Client: The target is Low Calcium Response Protein H from Similichlamydia.

Target sequence: MLENILSYLHPSESSAEQLRLLFRLFAEQDFSTQKDEQPPLPQDEIYEEFSQKLAQAIGLVYEKGVLFKDALGLSEENMEAFYAWGFQLFEKKQFSEAFQLFNILVILDPIQWKYRYALATTLHRQKNYKDAVKAYLMSVMLEPARYIPLPHYHAADCYIQMQDFCSAIVMLDLCMKHCDPDSSEHQIILERAEVLKKALEEKWSYPIKG

Starting minibinder: MSDDDDDDLEKLVVVIIFLFALFLVQKILNDGGLSGEEKEEKIQEVIRFASWFTKRAVKFIRRRRR

A model of the two together, with the target as the first chain:
Amino acid sequence: MLENILSYLHPSESSAEQLRLLFRLFAEQDFSTQKDEQPPLPQDEIYEEFSQKLAQAIGLVYEKGVLFKDALGLSEENMEAFYAWGFQLFEKKQFSEAFQLFNILVILDPIQWKYRYALATTLHRQKNYKDAVKAYLMSVMLEPARYIPLPHYHAADCYIQMQDFCSAIVMLDLCMKHCDPDSSEHQIILERAEVLKKALEEKWSYPIKG
Amino acid sequence: MSDDDDDDLEKLVVVIIFLFALFLVQKILNDGGLSGEEKEEKIQEVIRFASWFTKRAVKFIRRRRR
């Protein structure tokens, strides 16, 4: 049944029924202690409307190469609202939900650096350091600004947590190189990076304390 | 099947659930009959909906894999 539903996630006229069956299947799962807190299912016409909109958007992305957010007709105001709610989830320490929302924002707009940065900070808080580093570095690649110190500083912390001190030092050097000499905020970051680098150089020369 | 196929299935299902959630949020934002506070309340309900279904879907997919 689930495999059939997934085969019908293709933009077709039957997609709405498959989405209804998918949500009904999950709503009817027997998790005996949790079934009483089940949210109400949307009305049937909502599935039809969503299915048609999604099918049209997928067609536009493949045929015209537009961003998925534009194919779905999402305004800048809509995207800002989604981002704000992802940030609220993050502040409430609901990192699994924040990750999923920021990941969708990356899918909707894969060239927007701030969504990848938000994804990276969420992965970082989840202690998924390897994936957090990848996302931090991707956000730097997409950022048009000349001075981008924070993603490098946070990537260094991730490498420290993974006990890769060589990579951490490289990231701190990049952090300091990308500090704006005219920014007081960046000068604070630069000083912190210098202190951290010196501490790592001492540890790298001596055994790490348990 | 393979672990890669199961991971792709899980990811696809989660993506669809959250795309549907964002569609619902867009409808709430465009509803001129709702105040800003009413919109915020309803949007929080949609996020809980998406989180609830995602947890069920992931558990279901992983359970059947065993």

Consultant: Every structure and outcome here is a computed prediction, with no lab measurement behind it.

Client: In the first trial, is V15I+I17E+F60A predicted to bind worse than the starting design?

Consultant: Yes, far worse, so the start remains the parent. Binder F60 rests against target L25, F26 and Q29, while alanine reaches only F26. I17E puts a charge against the target's greasy F23. Either could outweigh the contact I15 adds with target I5.

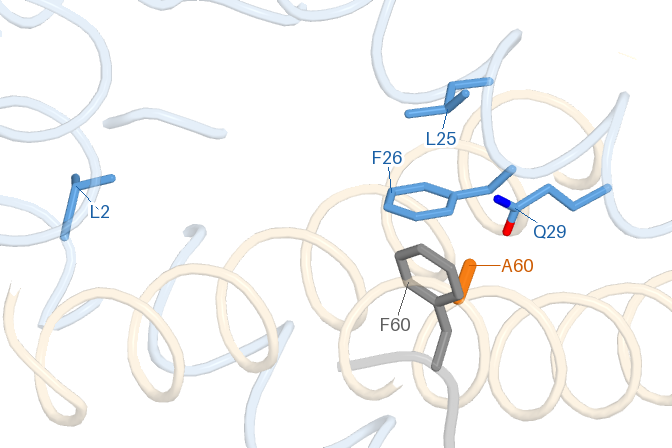
F60A near target L25, F26 and Q29, with the old side chain gray, the new one orange and target residues blue. Each close-up shows one of several predicted models, with close polar atoms joined by dashes; the text goes by what most predictions agree on, which may be fewer bonds.

Client: Tell me plainly whether I47Q+S51M+V58K is expected to help or harm binding.

Consultant: It helps, and becomes the parent. On the binder's second helix, M51 gives up serine's hydrogen bond to target E97 but lies against both E97 and L89. Q47 settles on target W85, while K58 only grazes target S96. Better coverage of the W85 and L89 patch may explain the gain.

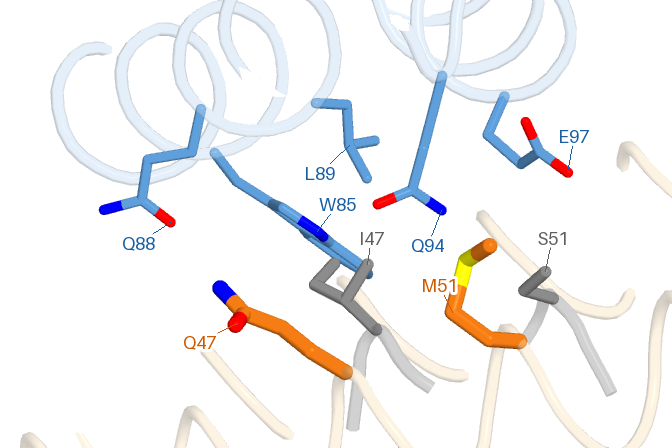
S51M and I47Q near target W85, L89 and E97.

Client: Could F18P+F20K+A57V give a tighter predicted hold?

Consultant: No, a far looser one, with no reliable pose. In the parent, binder F20 nestles among target L19, F23, P42, I46, Y47 and F50, a poor home for lysine's charge. Proline removes the ring that meets target Q100, L101 and I104, and probably disrupts the first helix too.

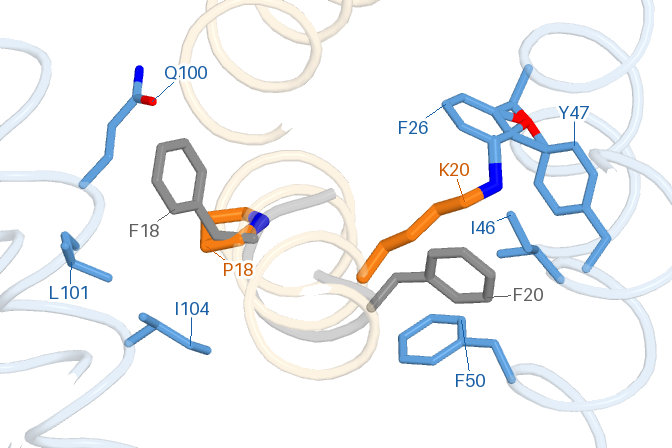
F20K and F18P near target I46, Y47, F50, Q100 and I104.

Client: Label L9Y+F23L+K55R as a predicted gain, loss or neutral.

Consultant: A large loss, again without a dependable pose. In the parent, binder L9 touches target I5, binder F23 lies across target E49, F50 and K53, and binder K55 pairs with target D36. Losing the F23 ring may matter, but the causes can't be separated.

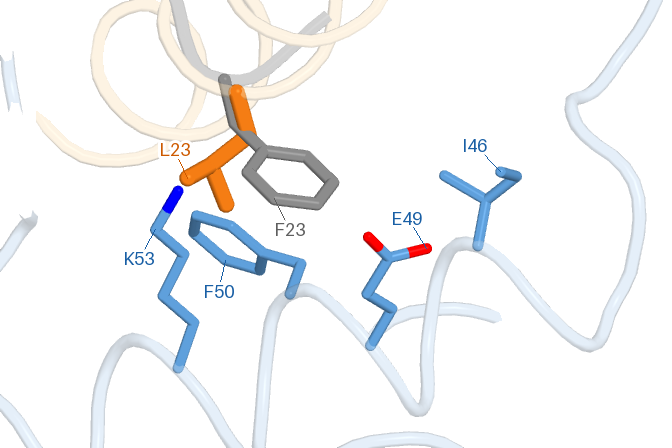
F23L, overlaid on the parent's pose, near target E49, F50 and K53.

Client: Is D6L+W52Y worse at binding than the parent in the predictions?

Consultant: No, they're comparable, and the parent stays. Binder position 6 has no lasting target contact either way. Y52 loses tryptophan's contact with target A27, but keeps Q38 and P39, reaches D36 and hydrogen-bonds to Q38. This target loop seems to accept either aromatic.

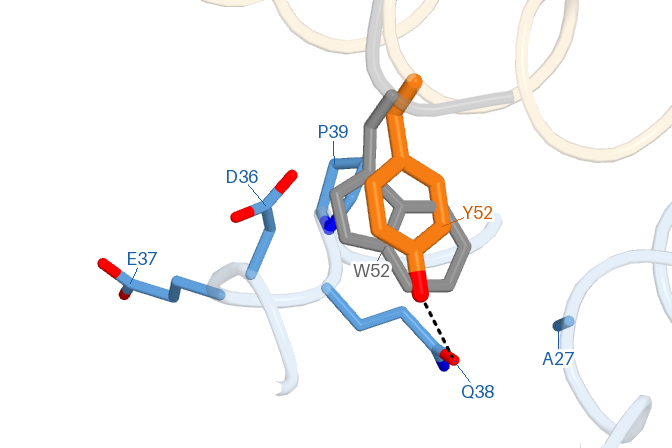
W52Y near target A27, D36, Q38 and P39.

Client: Should F23E+K59F help or harm predicted binding?

Consultant: It harms it greatly. Binder E23 forms a salt bridge with target K53, but also sits near the like charge of E49 and offers F50 a poorer greasy surface. Binder F59 loses lysine's contact with target F31. The new charge pair apparently can't compensate.

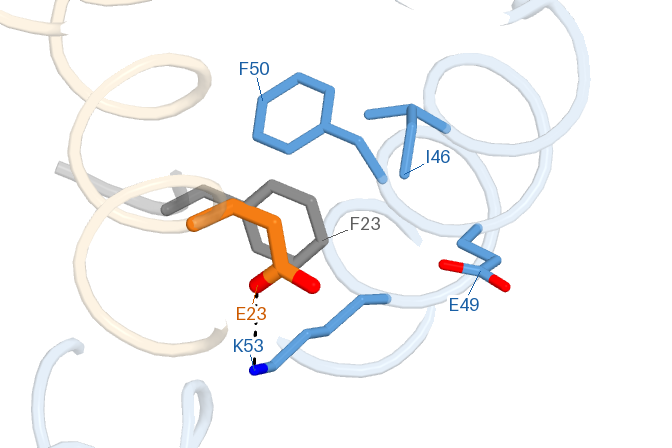
F23E near target E49, F50 and K53.

Client: Could V14A+R64L tighten the modelled hold?

Consultant: No, it stays similar, so neither is kept. Binder A14 still meets target Q100, as valine does. L64 finds target Y8 where arginine has no stable partner, but the pair brings no net benefit.

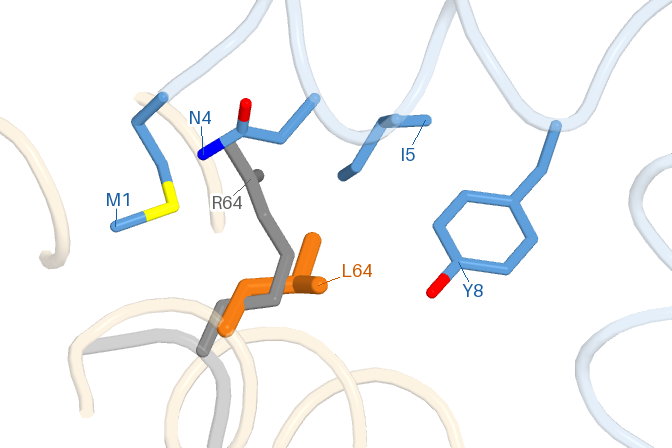
R64L near target I5 and Y8.

Client: Is F23I+A57V a predicted gain, loss or neutral?

Consultant: A loss. Binder I23 keeps target F50 and K53 but no longer reaches E49. V57 touches target F26 as alanine does, while binder F53 and F60 lose target P39 and L25 respectively. Valine may crowd its neighbours, or isoleucine may cover less than the ring.

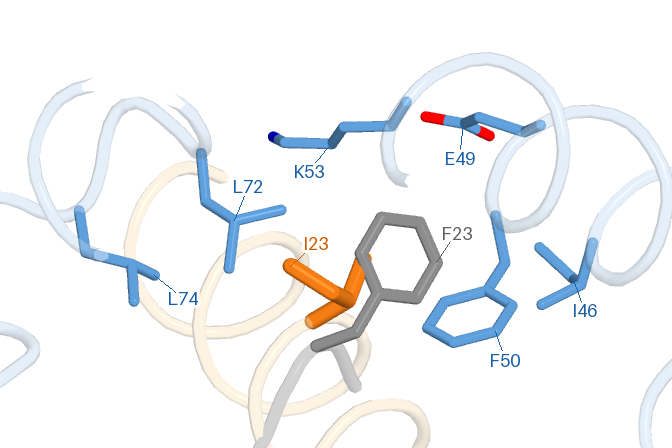
F23I near target E49, F50 and K53.

Client: Is Q26N+R64I expected to bind worse than the parent?

Consultant: No, about the same, and the parent stands. The shorter binder N26 stays against target L74 but drops the hydrogen bonds to K53 and the G73 backbone, which suggests they are dispensable. Binder I64 finds no regular partner.

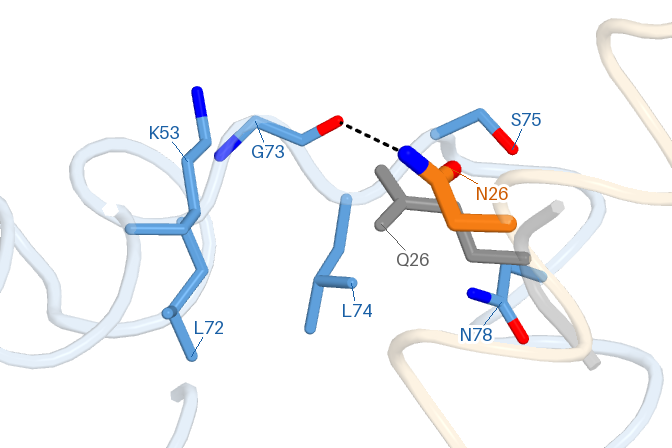
Q26N near target K53, G73 and L74.

Client: Plainly, does A21M+L24F+F60L help or harm predicted binding?

Consultant: It harms it badly, leaving no trustworthy pose. In the parent, the binder's small A21 sits against target W85, and its L24 just brushes target I46. Larger residues may not fit there, and F60L also removes the ring beside target L25 and F26.

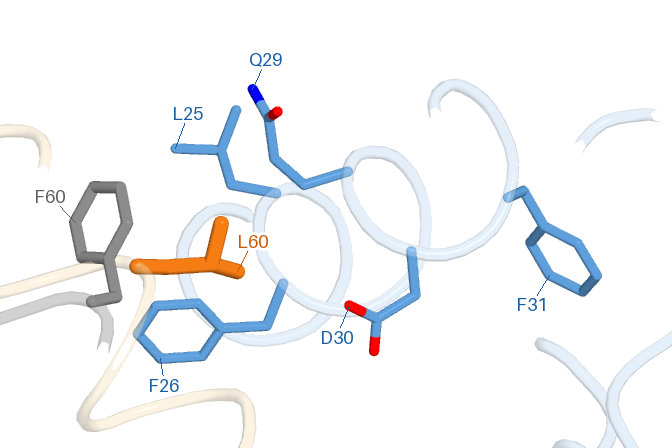
F60L near target L25, F26 and Q29.

Client: Might L29Q+Q47Y+A50W give a tighter computed hold?

Consultant: No, a looser one. Binder Q29 gains a hydrogen bond to target N78, Y47 stays on target W85, and W50 extends from W85 to L89 and E97. Yet binder V14 loses target Q100, and binder L22 loses W85 and L101. The added bulk may push the first helix away.

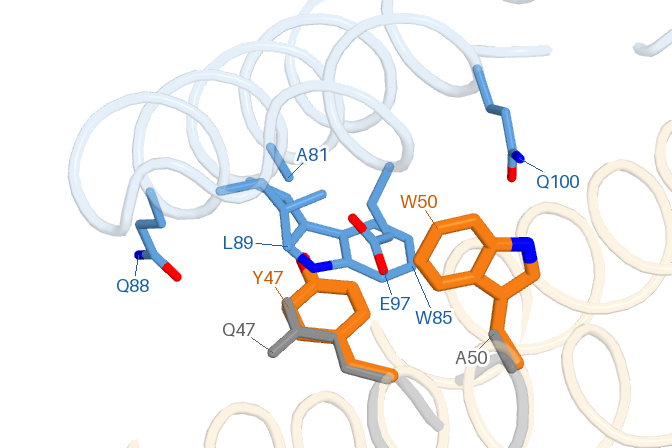
A50W and Q47Y near target W85, L89 and E97.

Client: How would you label L24Q+Q47E for predicted binding?

Consultant: A large loss, with no convincing pose. Binder L24 hardly meets target I46, so the contacts explain little. Perhaps leucine supports the binder's fold, or a charge at binder position 47 suits target W85 poorly.

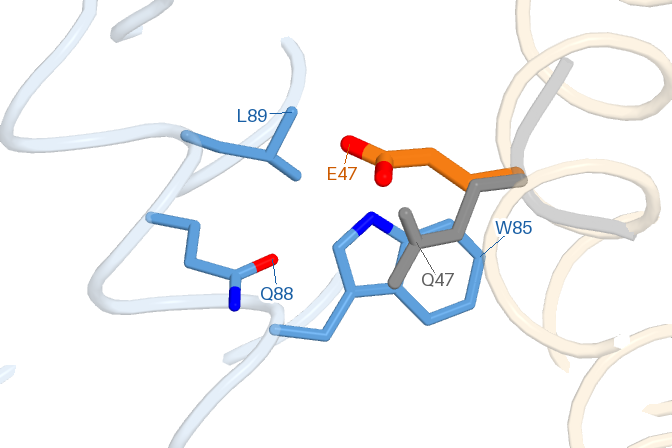
Q47E, overlaid on the parent's pose, near target W85, Q88 and L89.

Client: Is F20M+A21V+V25G predicted to be worse than the parent?

Consultant: Yes, far worse, and its placement is uncertain. Methionine may fill binder F20's pocket less well, and valine adds bulk beside target W85. Glycine removes the side chain that meets target F82 and tends to loosen helices.

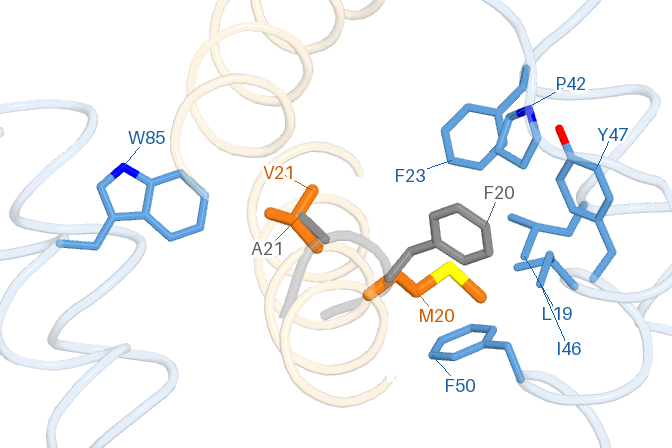
F20M and A21V, overlaid on the parent's pose, near target F23, Y47, F50 and W85.

Client: Do the predictions say I16M+K59G helps or harms?

Consultant: Neither, really, so the parent is unchanged. Binder M16 reaches target F50, where isoleucine only skims target L19, while G59 nearly lets go of target F31. The effects may cancel, or both be small.

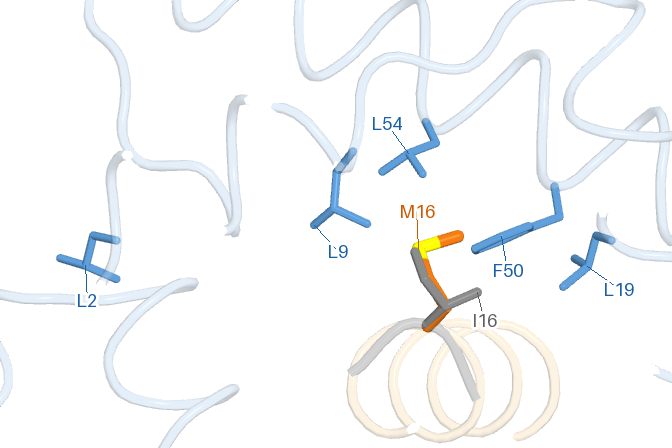
I16M near target L19 and F50.

Client: Could L22A+K59L tighten the predicted hold?

Consultant: Yes, and it becomes the parent. Binder A22 gives up leucine's contacts with target W85 and L101, keeps F82, meets L74 and makes a backbone hydrogen bond to N78. Binder V15 and L19 gain target I104 and F68 respectively, so the helix may seat better. L59 keeps target F31 in contact with a greasier side chain, which could also contribute.

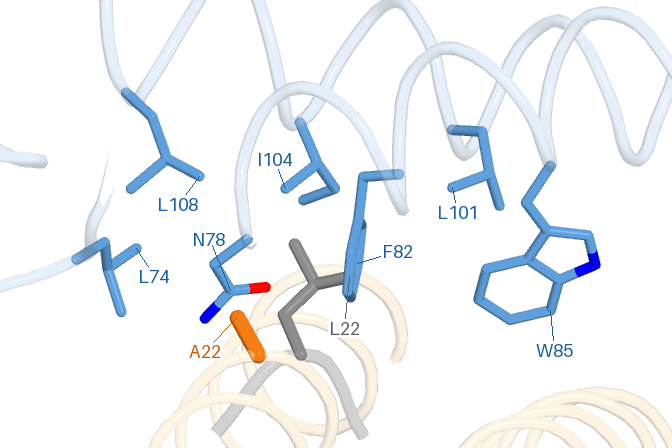
L22A near target L74, N78, F82 and W85.

Client: Gain, loss or neutral for L12F+Q47M+R63K, as modelled?

Consultant: A large loss. Binder R63 hydrogen-bonds to target Q29 and the D30 backbone and lies on F31, whereas lysine scarcely reaches that loop, perhaps for lack of arginine's broad, flat tip. Binder F12 shifts from target I5 to L2, and M47 stays on target W85. The blame may be shared.

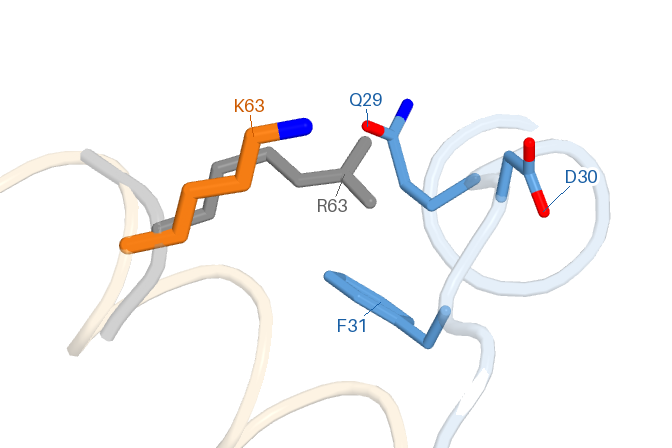
R63K near target Q29, D30 and F31.

Client: Is K11E+I16L+F18L expected to bind worse than the parent?

Consultant: No, better, and it is the new parent. Binder E11 hydrogen-bonds to target N103, where lysine has no steady partner. L16 rests on target L19 and F50, which isoleucine only grazes. L18 loses target W85 but keeps Q100, L101 and I104, so that site seems not to need a ring.

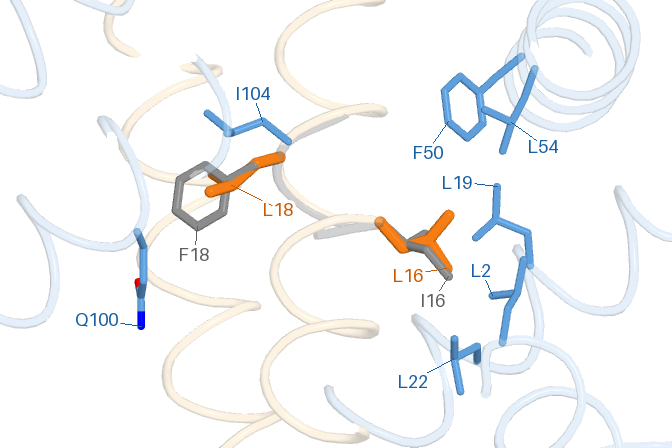
F18L and I16L near target L19, F50, Q100 and I104.

Client: Does L19F+L59Y+F60L help or harm predicted binding?

Consultant: It harms it greatly. Binder F19 adds target L54, L72 and I107 to leucine's contacts, but binder E11 loses its bond to target N103, hinting at crowding. Y59 stays on target F31, while L60 loses target Y8 and L25 and picks up F31.

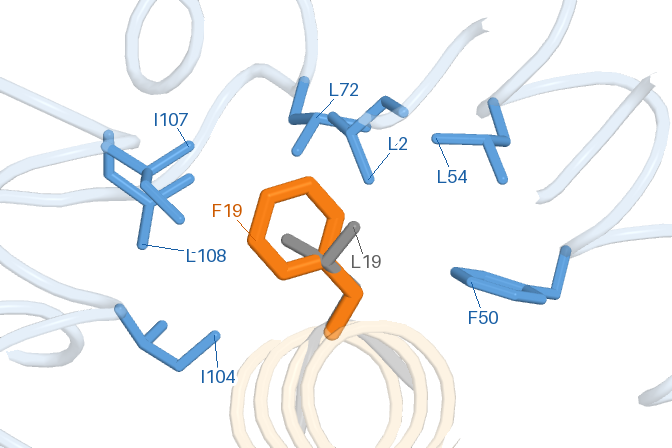
L19F near target F50, L54, L72, I107 and L108.

Client: Which design is best overall?

Consultant: The one carrying I47Q+S51M+V58K, L22A+K59L and K11E+I16L+F18L. It is predicted to bind far better than the start, with a confidently modelled interface.

Final sequence: MSDDDDDDLEELVVVLILLFAAFLVQKILNDGGLSGEEKEEKIQEVQRFAMWFTKRAKLFIRRRRR

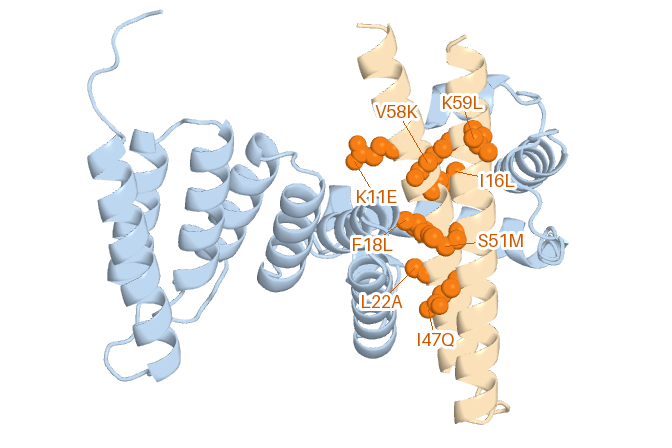
The final complex, with the target pale blue, the binder pale orange and side chains that differ from the start as orange spheres.

Client: What does this target want from a binder?

Consultant: The predictions favor a largely greasy first helix with well-matched side chain sizes. That means leucines at binder positions 16, 18 and 19 against target F50, L101 and I104, phenylalanines at 20 and 23 around target F50, and alanines at 21 and 22. Binder E11 and Q26 supply hydrogen bonds to target N103 and S75.

On the second helix, they favor Q47 and M51 by target W85, aromatics at 49, 52 and 53 by target P39, F60 against target L25 and F26, and L59 and R63 on target F31.

They disfavor replacing binder F20, F23 or F60, putting charges on greasy patches, placing proline or glycine within the first helix, and adding bulk merely to touch more of the target. Since substitutions come in groups, each of these preferences remains an inference.